Computational redesign of a 65-residue minibinder against a bacterial 2-dehydro-3-deoxygluconate kinase

The target is 2-dehydro-3-deoxygluconate kinase from Bacteria, a sugar-acid kinase; the sequence used may be one domain of it. Structures, contacts and binding outcomes here are all computed, not measured, and need experiments to confirm them.

Target sequence: MISTINELARNADIVLPGVEEGKILMGSSNPEEIADFYLQGEKTHTVIVKIGSKGAFVKTADGDKYEVNGFKVNNVVDTVGAGDGFALGVITALLDGKSMKSAVMRGNAVGAMQVQTPGDNDGYPDQAKLTDFYLAEGVTEK

Starting design: MRRLRRRQRRRLRRLLRHFPPPDPDRVIDAAFQTLAVQAAMRAAAGGPPPALFDPEVVAELLREQ

A model of the two together, with the target as the first chain:
Amino acid sequence: MISTINELARNADIVLPGVEEGKILMGSSNPEEIADFYLQGEKTHTVIVKIGSKGAFVKTADGDKYEVNGFKVNNVVDTVGAGDGFALGVITALLDGKSMKSAVMRGNAVGAMQVQTPGDNDGYPDQAKLTDFYLAEGVTEK
Amino acid sequence: MRRLRRRQRRRLRRLLRHFPPPDPDRVIDAAFQTLAVQAAMRAAAGGPPPALFDPEVVAELLREQ
Repeated sequence: MISTINELARNADIVLPGVEEGKILMGSSNPEEIADFYLQGEKTHTVIVKIGSKGAFVKTADGDKYEVNGFKVNNVVDTVGAGDGFALGVITALLDGKSMKSAVMRGNAVGAMQVQTPGDNDGYPDQAKLTDFYLAEGVTEK
Repeated sequence: MRRLRRRQRRRLRRLLRHFPPPDPDRVIDAAFQTLAVQAAMRAAAGGPPPALFDPEVVAELLREQ
């Protein structure tokens, strides 16, 4: 199971482990160690390690690394779907031509909005909701 | 598997309807493996089942390895 999942992950272009998943799957809770493990795969060029309320740690195959701050969450209602929304936020932003930093920020924003809404499919936020969130937080995508 | 993948793709497309990208099928194609891997990692870590990604699709992808 673990080795099969790690092999599948190392054949993905982008891998989005949580810190707890890294601990179970490869034995470390250190975000950079988790990223380096998956970057050993020939096809993986970016690893984005979700580090809870702090946001995410990013490392790329060319050695670039940085953190993208998370957003404050005041009222966690339902965590269902937040990880899926994070991944979709990242990928949609990259395909829109945004920088990796902005793509991860969108993922953090979508995840933050999803954990604060009730229900299992409040869905990906619409453009107006995402724009309002960015305005309230004082950020822009680049 | 074809029916499962089509149903999973439909779920992802429905998720994007409120902020549709210019080419939603391309986004879903790019996201599919990343989301499947994320769901498999969560399952292996003993986390709750993925909300938006069908466990049967995850199981089938793992069998294909």

The starting minibinder has three helices. At one end, binder L15 and F19 sit by target L88, Y124 and the segment D126 to L130. The second helix crosses the middle: V27 and A31 lie near target T92, L95 and I91, Q38 hydrogen-bonds to the backbone of G83, and M41 fills a pocket of V15, P17, L25 and Y38. Further along, A40 and L62 meet target I5. The backbone of L52 hydrogen-bonds to target D84. This design is the first baseline; each round changes the current baseline, which is replaced only when a variant is predicted to bind better.

1. Round 1 makes the substitutions R26V and M41N, both on helix 2. Predicted binding of this binder to the target drops, and the baseline stays. R26 only grazes target L95, whereas M41 is buried among V15, P17, L25 and Y38. The variant's placement is too uncertain to read new contacts. A likely reason is that polar asparagine suits this greasy pocket poorly, though the pair is not separated.

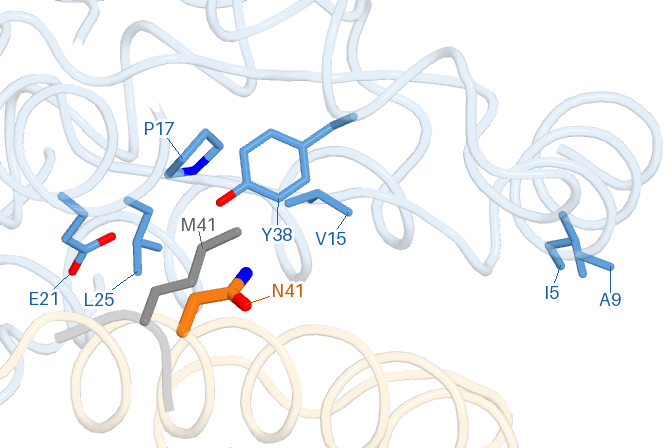
Close-up of M41N, with the old side chain in gray, the new one in orange and target residues I5, A9, V15, P17, E21, L25 and Y38 in blue. Throughout, dashed lines are the polar contacts of just the one model drawn; the text follows the consensus of the predictions, so the two can differ.

2. Round 2 makes the substitutions A30I, on helix 2, and F53I, in a loop. Against the baseline, the variant is predicted to bind tighter, and it becomes the new baseline. A30 lightly touches target I91 and L95; I30 rests firmly on both. Position 53 has no steady target contact before or after. The larger greasy side chain at 30 probably helps, but the two changes are not tested apart. T34 loses its hydrogen bond to the backbone of target I14.

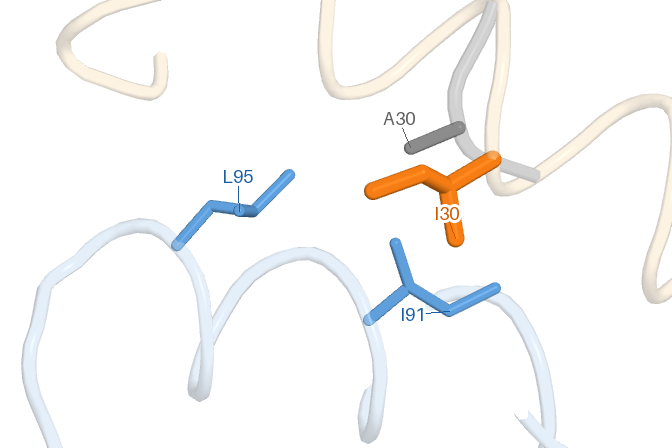
Close-up of A30I beside target residues I91 and L95.

3. Round 3 makes the substitutions L15V, on helix 1, and V27A, on helix 2. Together they are expected to improve binding, and the variant becomes the new baseline. L15 lies against target Y124, while V15 lies against D122. At 27, contact with L95 thins to a light touch on I91 and L95. F19 gains Q127, but I30 loses L95 and L52 loses Y124. The listed contacts do not clearly explain the gain.

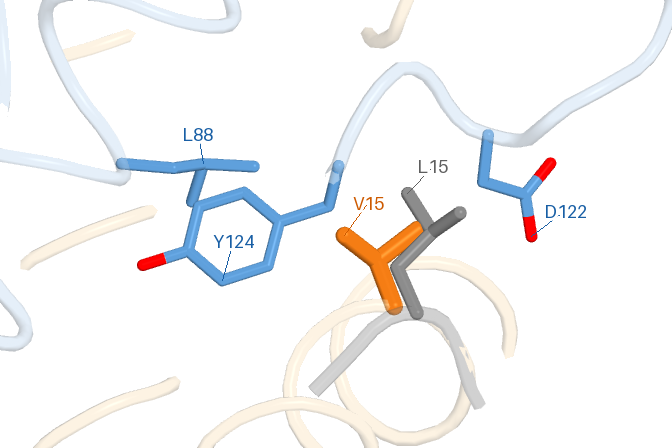
Close-up of L15V with target residues L88, D122 and Y124.

4. Round 4 makes the substitutions L16A, on helix 1, and L62F, on helix 3. The variant's predicted affinity comes out far behind the baseline, which stays. L16 makes light contact with target L88 and T92, and L62 sits on T4 and I5. No trustworthy placement emerges for the variant, so its contacts cannot be compared. Alanine offers less greasy surface and phenylalanine is bulkier; either could contribute.

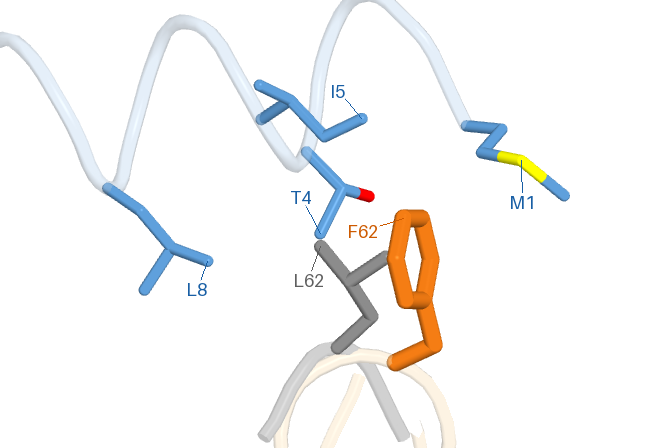
Close-up of L62F with target residues M1, T4, I5 and L8.

5. Round 5 makes the single substitution A31S, in the middle of helix 2. The resulting binder is predicted to be a hit comparable to the baseline, which stays. Both A31 and S31 only skim target L88 and I91, while neighboring L35 picks up A87 and L88. The two side chains are similarly small, which may be why little changes; serine's hydroxyl finds no listed partner.

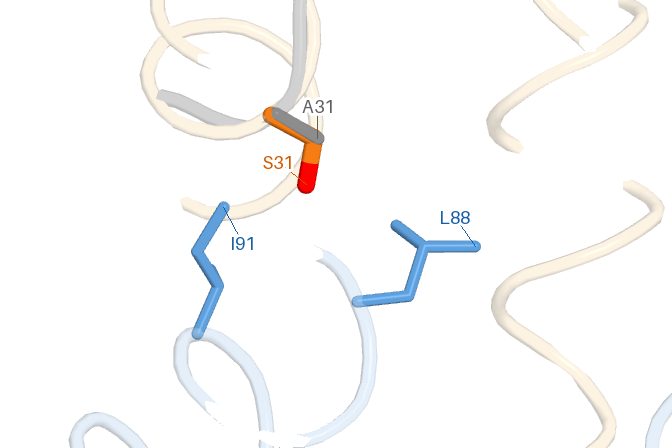
Close-up of A31S with target residues L88 and I91.

6. Round 6 makes the substitutions R11Y, on helix 1, and A40L, on helix 2. Predicted binding drops, and the baseline stays. R11 forms a salt bridge with target D122; Y11 has no steady target contact. L40 keeps A40's contact with I5, but V37 loses L8, F19 loses Y124, and L62 trades I5 for M1. Losing the charge pairing is a plausible cost, though A40L may also contribute.

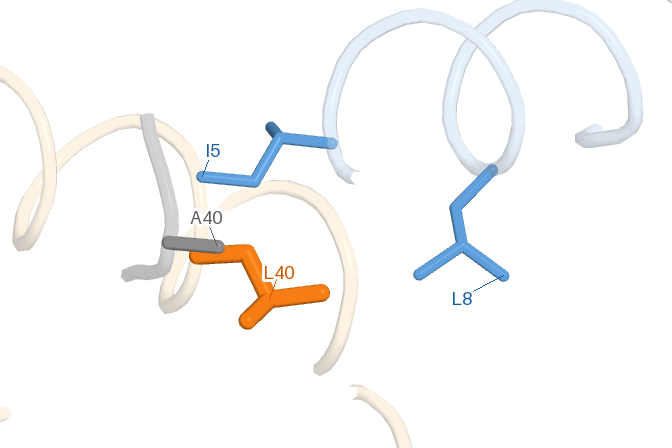
Close-up of A40L with target residues I5 and L8.

7. Round 7 makes the substitutions R11Y and L16F, both on helix 1. Against the baseline, the variant is predicted to bind weaker, and the baseline stays. The R11 salt bridge with target D122 gives way to a faint touch on N121. F16 sits more fully on L88 and T92 than L16 does, yet F19 loses Y124 and P22 loses L95. The added aromatic contact apparently does not repay the losses, but the two effects cannot be split.

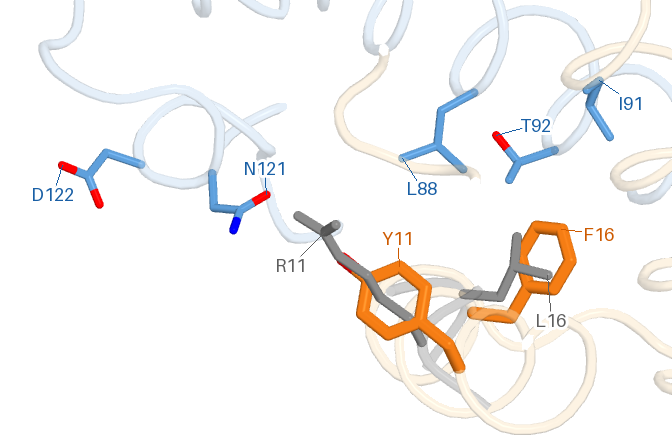
Close-up of L16F and R11Y with target residues L88, I91, T92, N121 and D122.

8. Round 8 makes the single substitution F19L, in the loop after helix 1. It is expected to improve binding, and the variant becomes the new baseline. F19 spans target T92, Y124, D126, Q127 and L130; L19 keeps all of these except Y124. Nearby, H18 gains P125 and R26 gains L95. Leucine is smaller and still greasy, which may let its neighbors settle better.

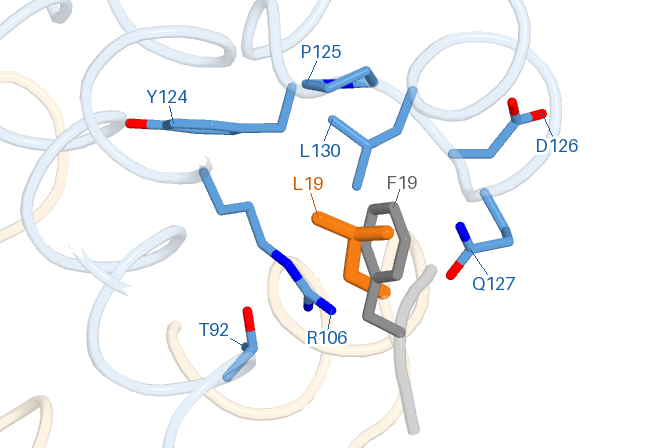
Close-up of F19L with target residues T92, R106, Y124, P125, D126, Q127 and L130.

9. Round 9 makes the substitutions L19V, in the loop, and A27G, on helix 2. The variant's predicted affinity comes out behind the baseline, which stays. L19 reaches target D126, Q127 and L130 as well as T92; V19 keeps T92 and turns to L95. G27 grazes only L95. H18 loses P125 and V15 loses Y124. Valine's shorter side chain may account for the lost reach, but A27G is not excluded as a cause.

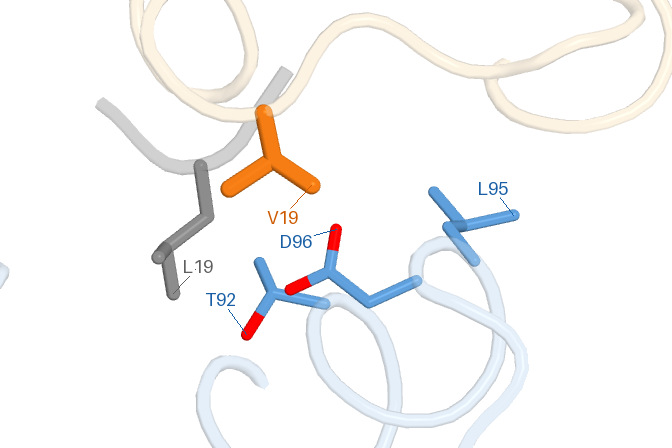
Close-up of L19V, with the old binder laid onto the new pose, and target residues T92, L95 and D96.

10. Round 10 makes the substitutions I30V, on helix 2, and A51N, in the loop before L52. The resulting binder is predicted to be a far weaker hit than the baseline, which stays. V30 still rests on target I91, and the backbone of residue 51 still hydrogen-bonds to D84. The losses lie elsewhere: H18 leaves Y124 and P125, and R26 leaves L95. The direct contacts do not explain so large a drop.

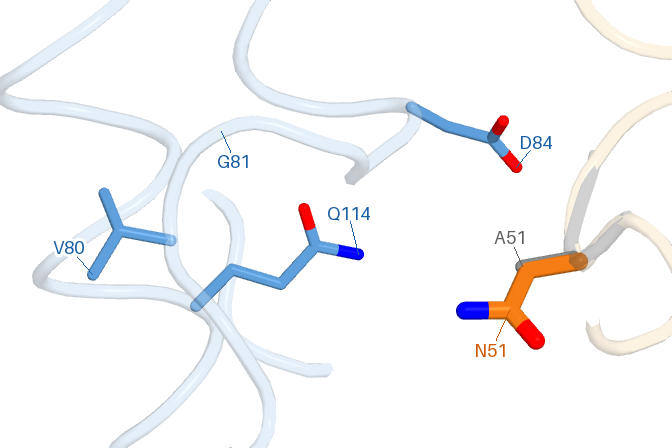
Close-up of A51N with target residues V80, G81, D84 and Q114.

11. Round 11 makes the substitutions P22K and G47R, in the loops at either end of helix 2. Predicted binding rises, and the variant becomes the new baseline. P22 sits against target L95; K22 moves to D96, with hydrogen bonds from both its backbone and its side chain, the latter to D96's backbone. G47 has no steady contact, while R47 forms a salt bridge with E20. Positive charge near acidic residues is a likely advantage, shared between two untested halves.

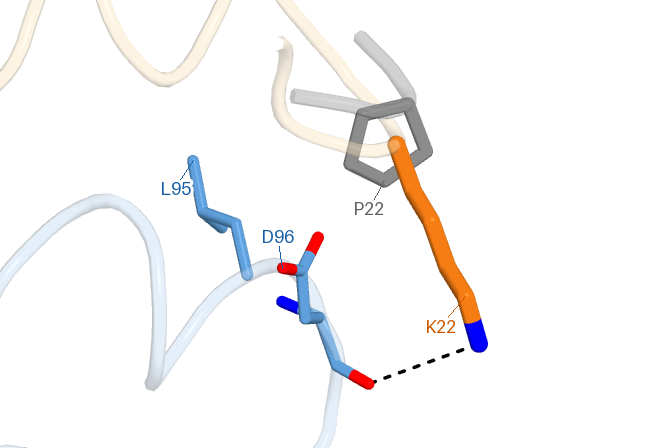
Close-up of P22K with target residues L95 and D96.

12. Round 12 makes the substitutions H18R, at the end of helix 1, and A51P, in the loop before L52. Against the baseline, the variant is predicted to bind tighter, and it becomes the new baseline. H18 touches only target Y124. R18 spans D122, Y124 and D126, with a salt bridge to D122 and a hydrogen bond to Y124's backbone. P51 gives up a backbone hydrogen bond to D84 but sits on V80 and G81. Arginine's charge plausibly suits this acidic patch, though A51P may share the credit.

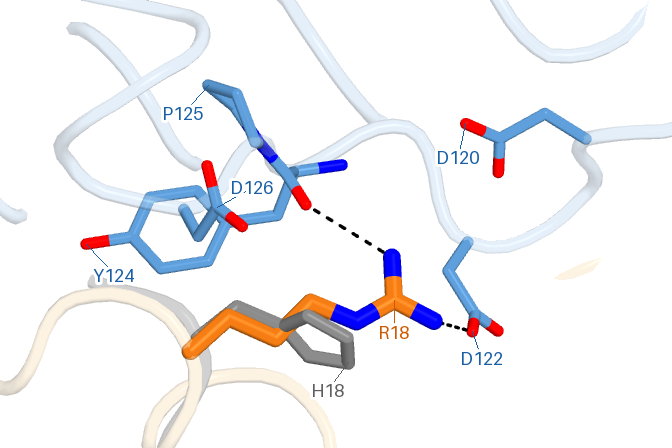
Close-up of H18R with target residues D120, D122, Y124, P125 and D126.

13. Round 13 makes the substitutions K22R, in the loop, and A27Q, on helix 2. The pair is expected to weaken binding greatly, and the baseline stays. K22's backbone hydrogen bond to target D96 disappears as R22 turns to Q127. Q27 sits against T92 and L95, which A27 hardly touches. V15 also loses D122, and L16 loses Y124. Arginine keeps lysine's positive charge, so charge alone cannot explain the result; bulky, polar Q27 may disturb the helix's fit.

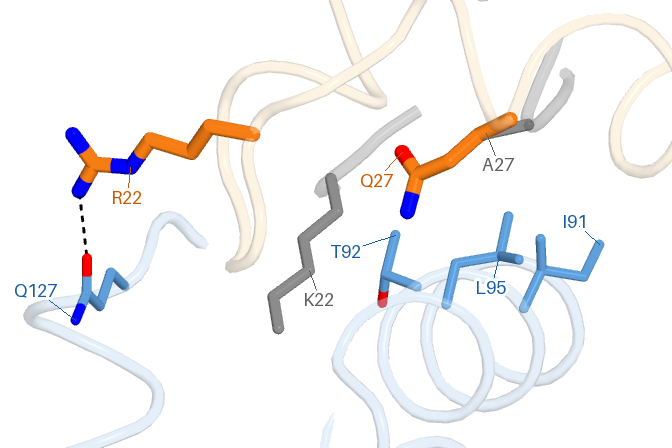
Close-up of K22R and A27Q, with the old binder laid onto the new pose, and target residues I91, T92, L95 and Q127.

14. Round 14 makes the substitutions L19Q and L52F, both in loops. The variant's predicted affinity comes out far behind the baseline, which stays. L19 sits on target Y124 and Q127, and its backbone hydrogen-bonds to Y124. Q19 instead hydrogen-bonds to P125's backbone. F52 keeps L52's contacts with D84 and L88 and adds D122 and Y124. Meanwhile V15 loses D122 and L16 loses Y124. More contact at 52 evidently does not offset the harm, perhaps because polar glutamine replaces a greasy anchor.

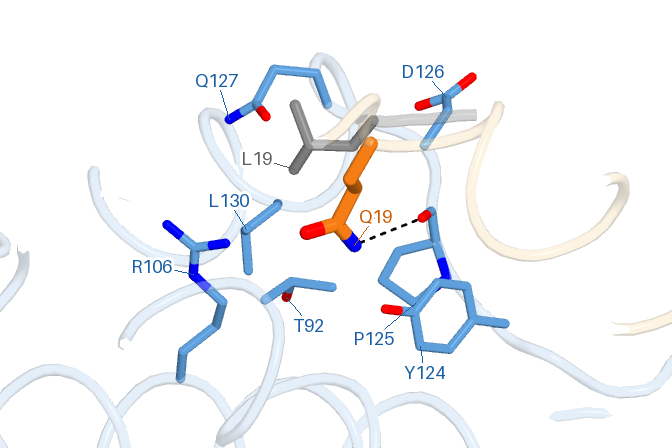
Close-up of L19Q, from the variant that also carries L52F, with target residues T92, R106, Y124, P125, D126, Q127 and L130.

15. Round 15 makes the substitutions L19R, in the loop, and Q38R, on helix 2. The resulting binder is predicted to be a far weaker hit than the baseline, which stays. R19 merely brushes target L95 and D96. Q38 hydrogen-bonds to K50 and to G83's backbone; R38 swaps these for a salt bridge with D84 and a hydrogen bond to L16's backbone. The whole pose shifts, and binder V15 and L16 both lose Y124. The new salt bridge seems not to make up for the disturbed fit.

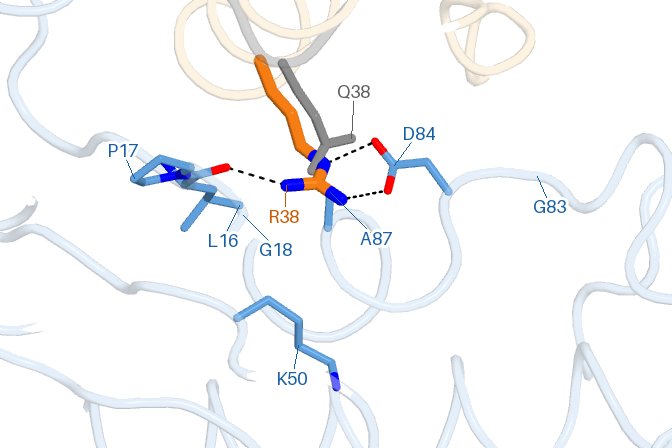
Close-up of Q38R with target residues L16, P17, G18, K50, G83, D84 and A87.

16. Round 16 makes the single substitution R18S, at the end of helix 1. Predicted binding drops, and the baseline stays. R18's salt bridge with target D122 and its contact with Y124 vanish. S18 keeps D126 and hydrogen-bonds to P125's backbone, while L19 loses its backbone hydrogen bond to Y124. Serine is short and uncharged, so it cannot replace arginine's pairing with D122, a likely reason for the loss.

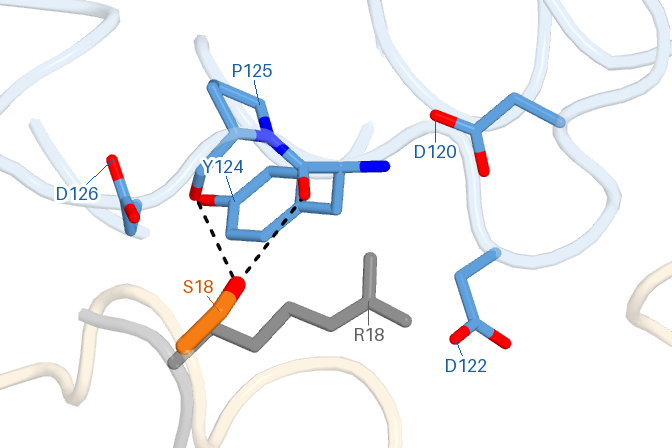
Close-up of R18S with target residues D120, D122, Y124, P125 and D126.

17. Round 17 makes the substitutions L16S, on helix 1, and R42L, on helix 2. Against the baseline, the variant is predicted to bind far weaker, and the baseline stays. L16 sits on target Y124; S16 has no steady contact. L42 lies against E21, which R42 only skims. V15 loses D122, and L19 loses both its contacts with Y124. Small, polar serine probably leaves a gap in the greasy contact, but R42L may add to the damage.

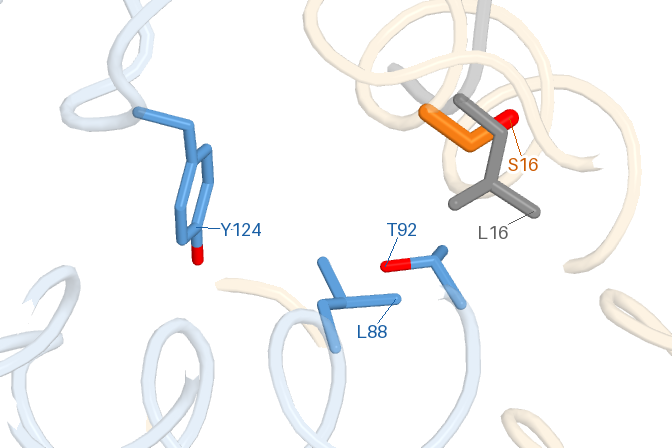
Close-up of L16S with target residues L88, T92 and Y124.

18. Round 18 makes the single substitution L19Q, in the loop after helix 1. It is expected to weaken binding, and the baseline stays. Q19 touches target Y124 and D126 and hydrogen-bonds to P125's backbone, but the backbone hydrogen bond to Y124 is gone. R18 loses its salt bridge with D122 and comes near K129, a like charge. Glutamine alone is thus predicted to be harmful here, plausibly because it is polar where leucine is greasy. The larger drop in round 14 hints that L52F adds harm.

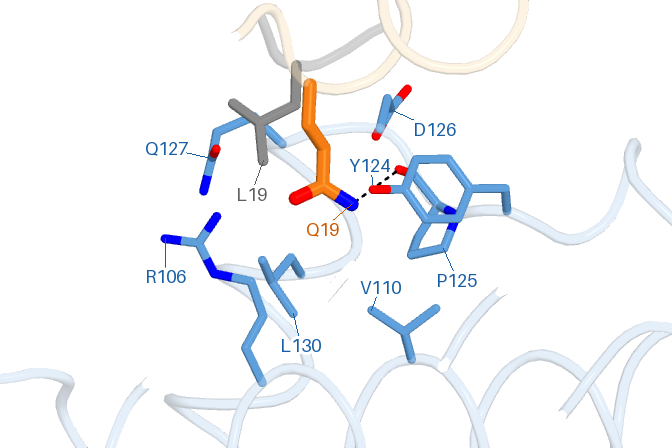
Close-up of L19Q as a lone substitution, with target residues R106, V110, Y124, P125, D126, Q127 and L130.

The best design overall is the baseline set in round 12, predicted to bind far better than the starting design. It carries L15V, H18R, F19L, P22K, V27A, A30I, G47R, A51P and F53I.

Final design: MRRLRRRQRRRLRRVLRRLPPKDPDRAIDIAFQTLAVQAAMRAAAGRPPPPLIDPEVVAELLREQ

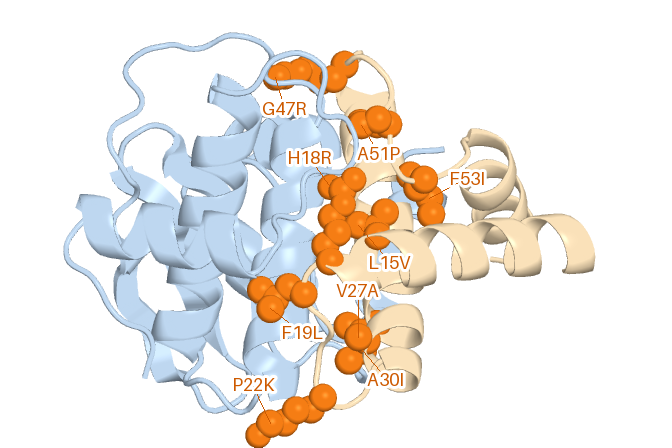
The whole final complex, with the target in pale blue, the binder in pale orange and the side chains that differ from the start as orange spheres.

The predictions favor a binder with a greasy core and positive charge at its edges. Position 19 carries the clearest lesson: leucine beats phenylalanine and glutamine in single tests, and the valine and arginine variants also fall behind, though with partner changes. Arginine at 18 beats serine alone, consistent with pairing to target D122; its edge over histidine is less certain because A51P came with it. Position 16 appears to want leucine beside target Y124, since alanine, phenylalanine and serine all appear in weaker variants. M41 in its greasy pocket and isoleucine at 30 on target I91 and L95 also look worth keeping. Small alanine at 27 is favored over glycine or glutamine, again only in paired tests.

At the edges, K22 by target D96, R47 by E20 and R11 by D122 look useful, but none is isolated. What to avoid is polar side chains at greasy contacts, and trusting a new contact on its own: F16, F52 and R38 each gain contacts in variants predicted to bind worse.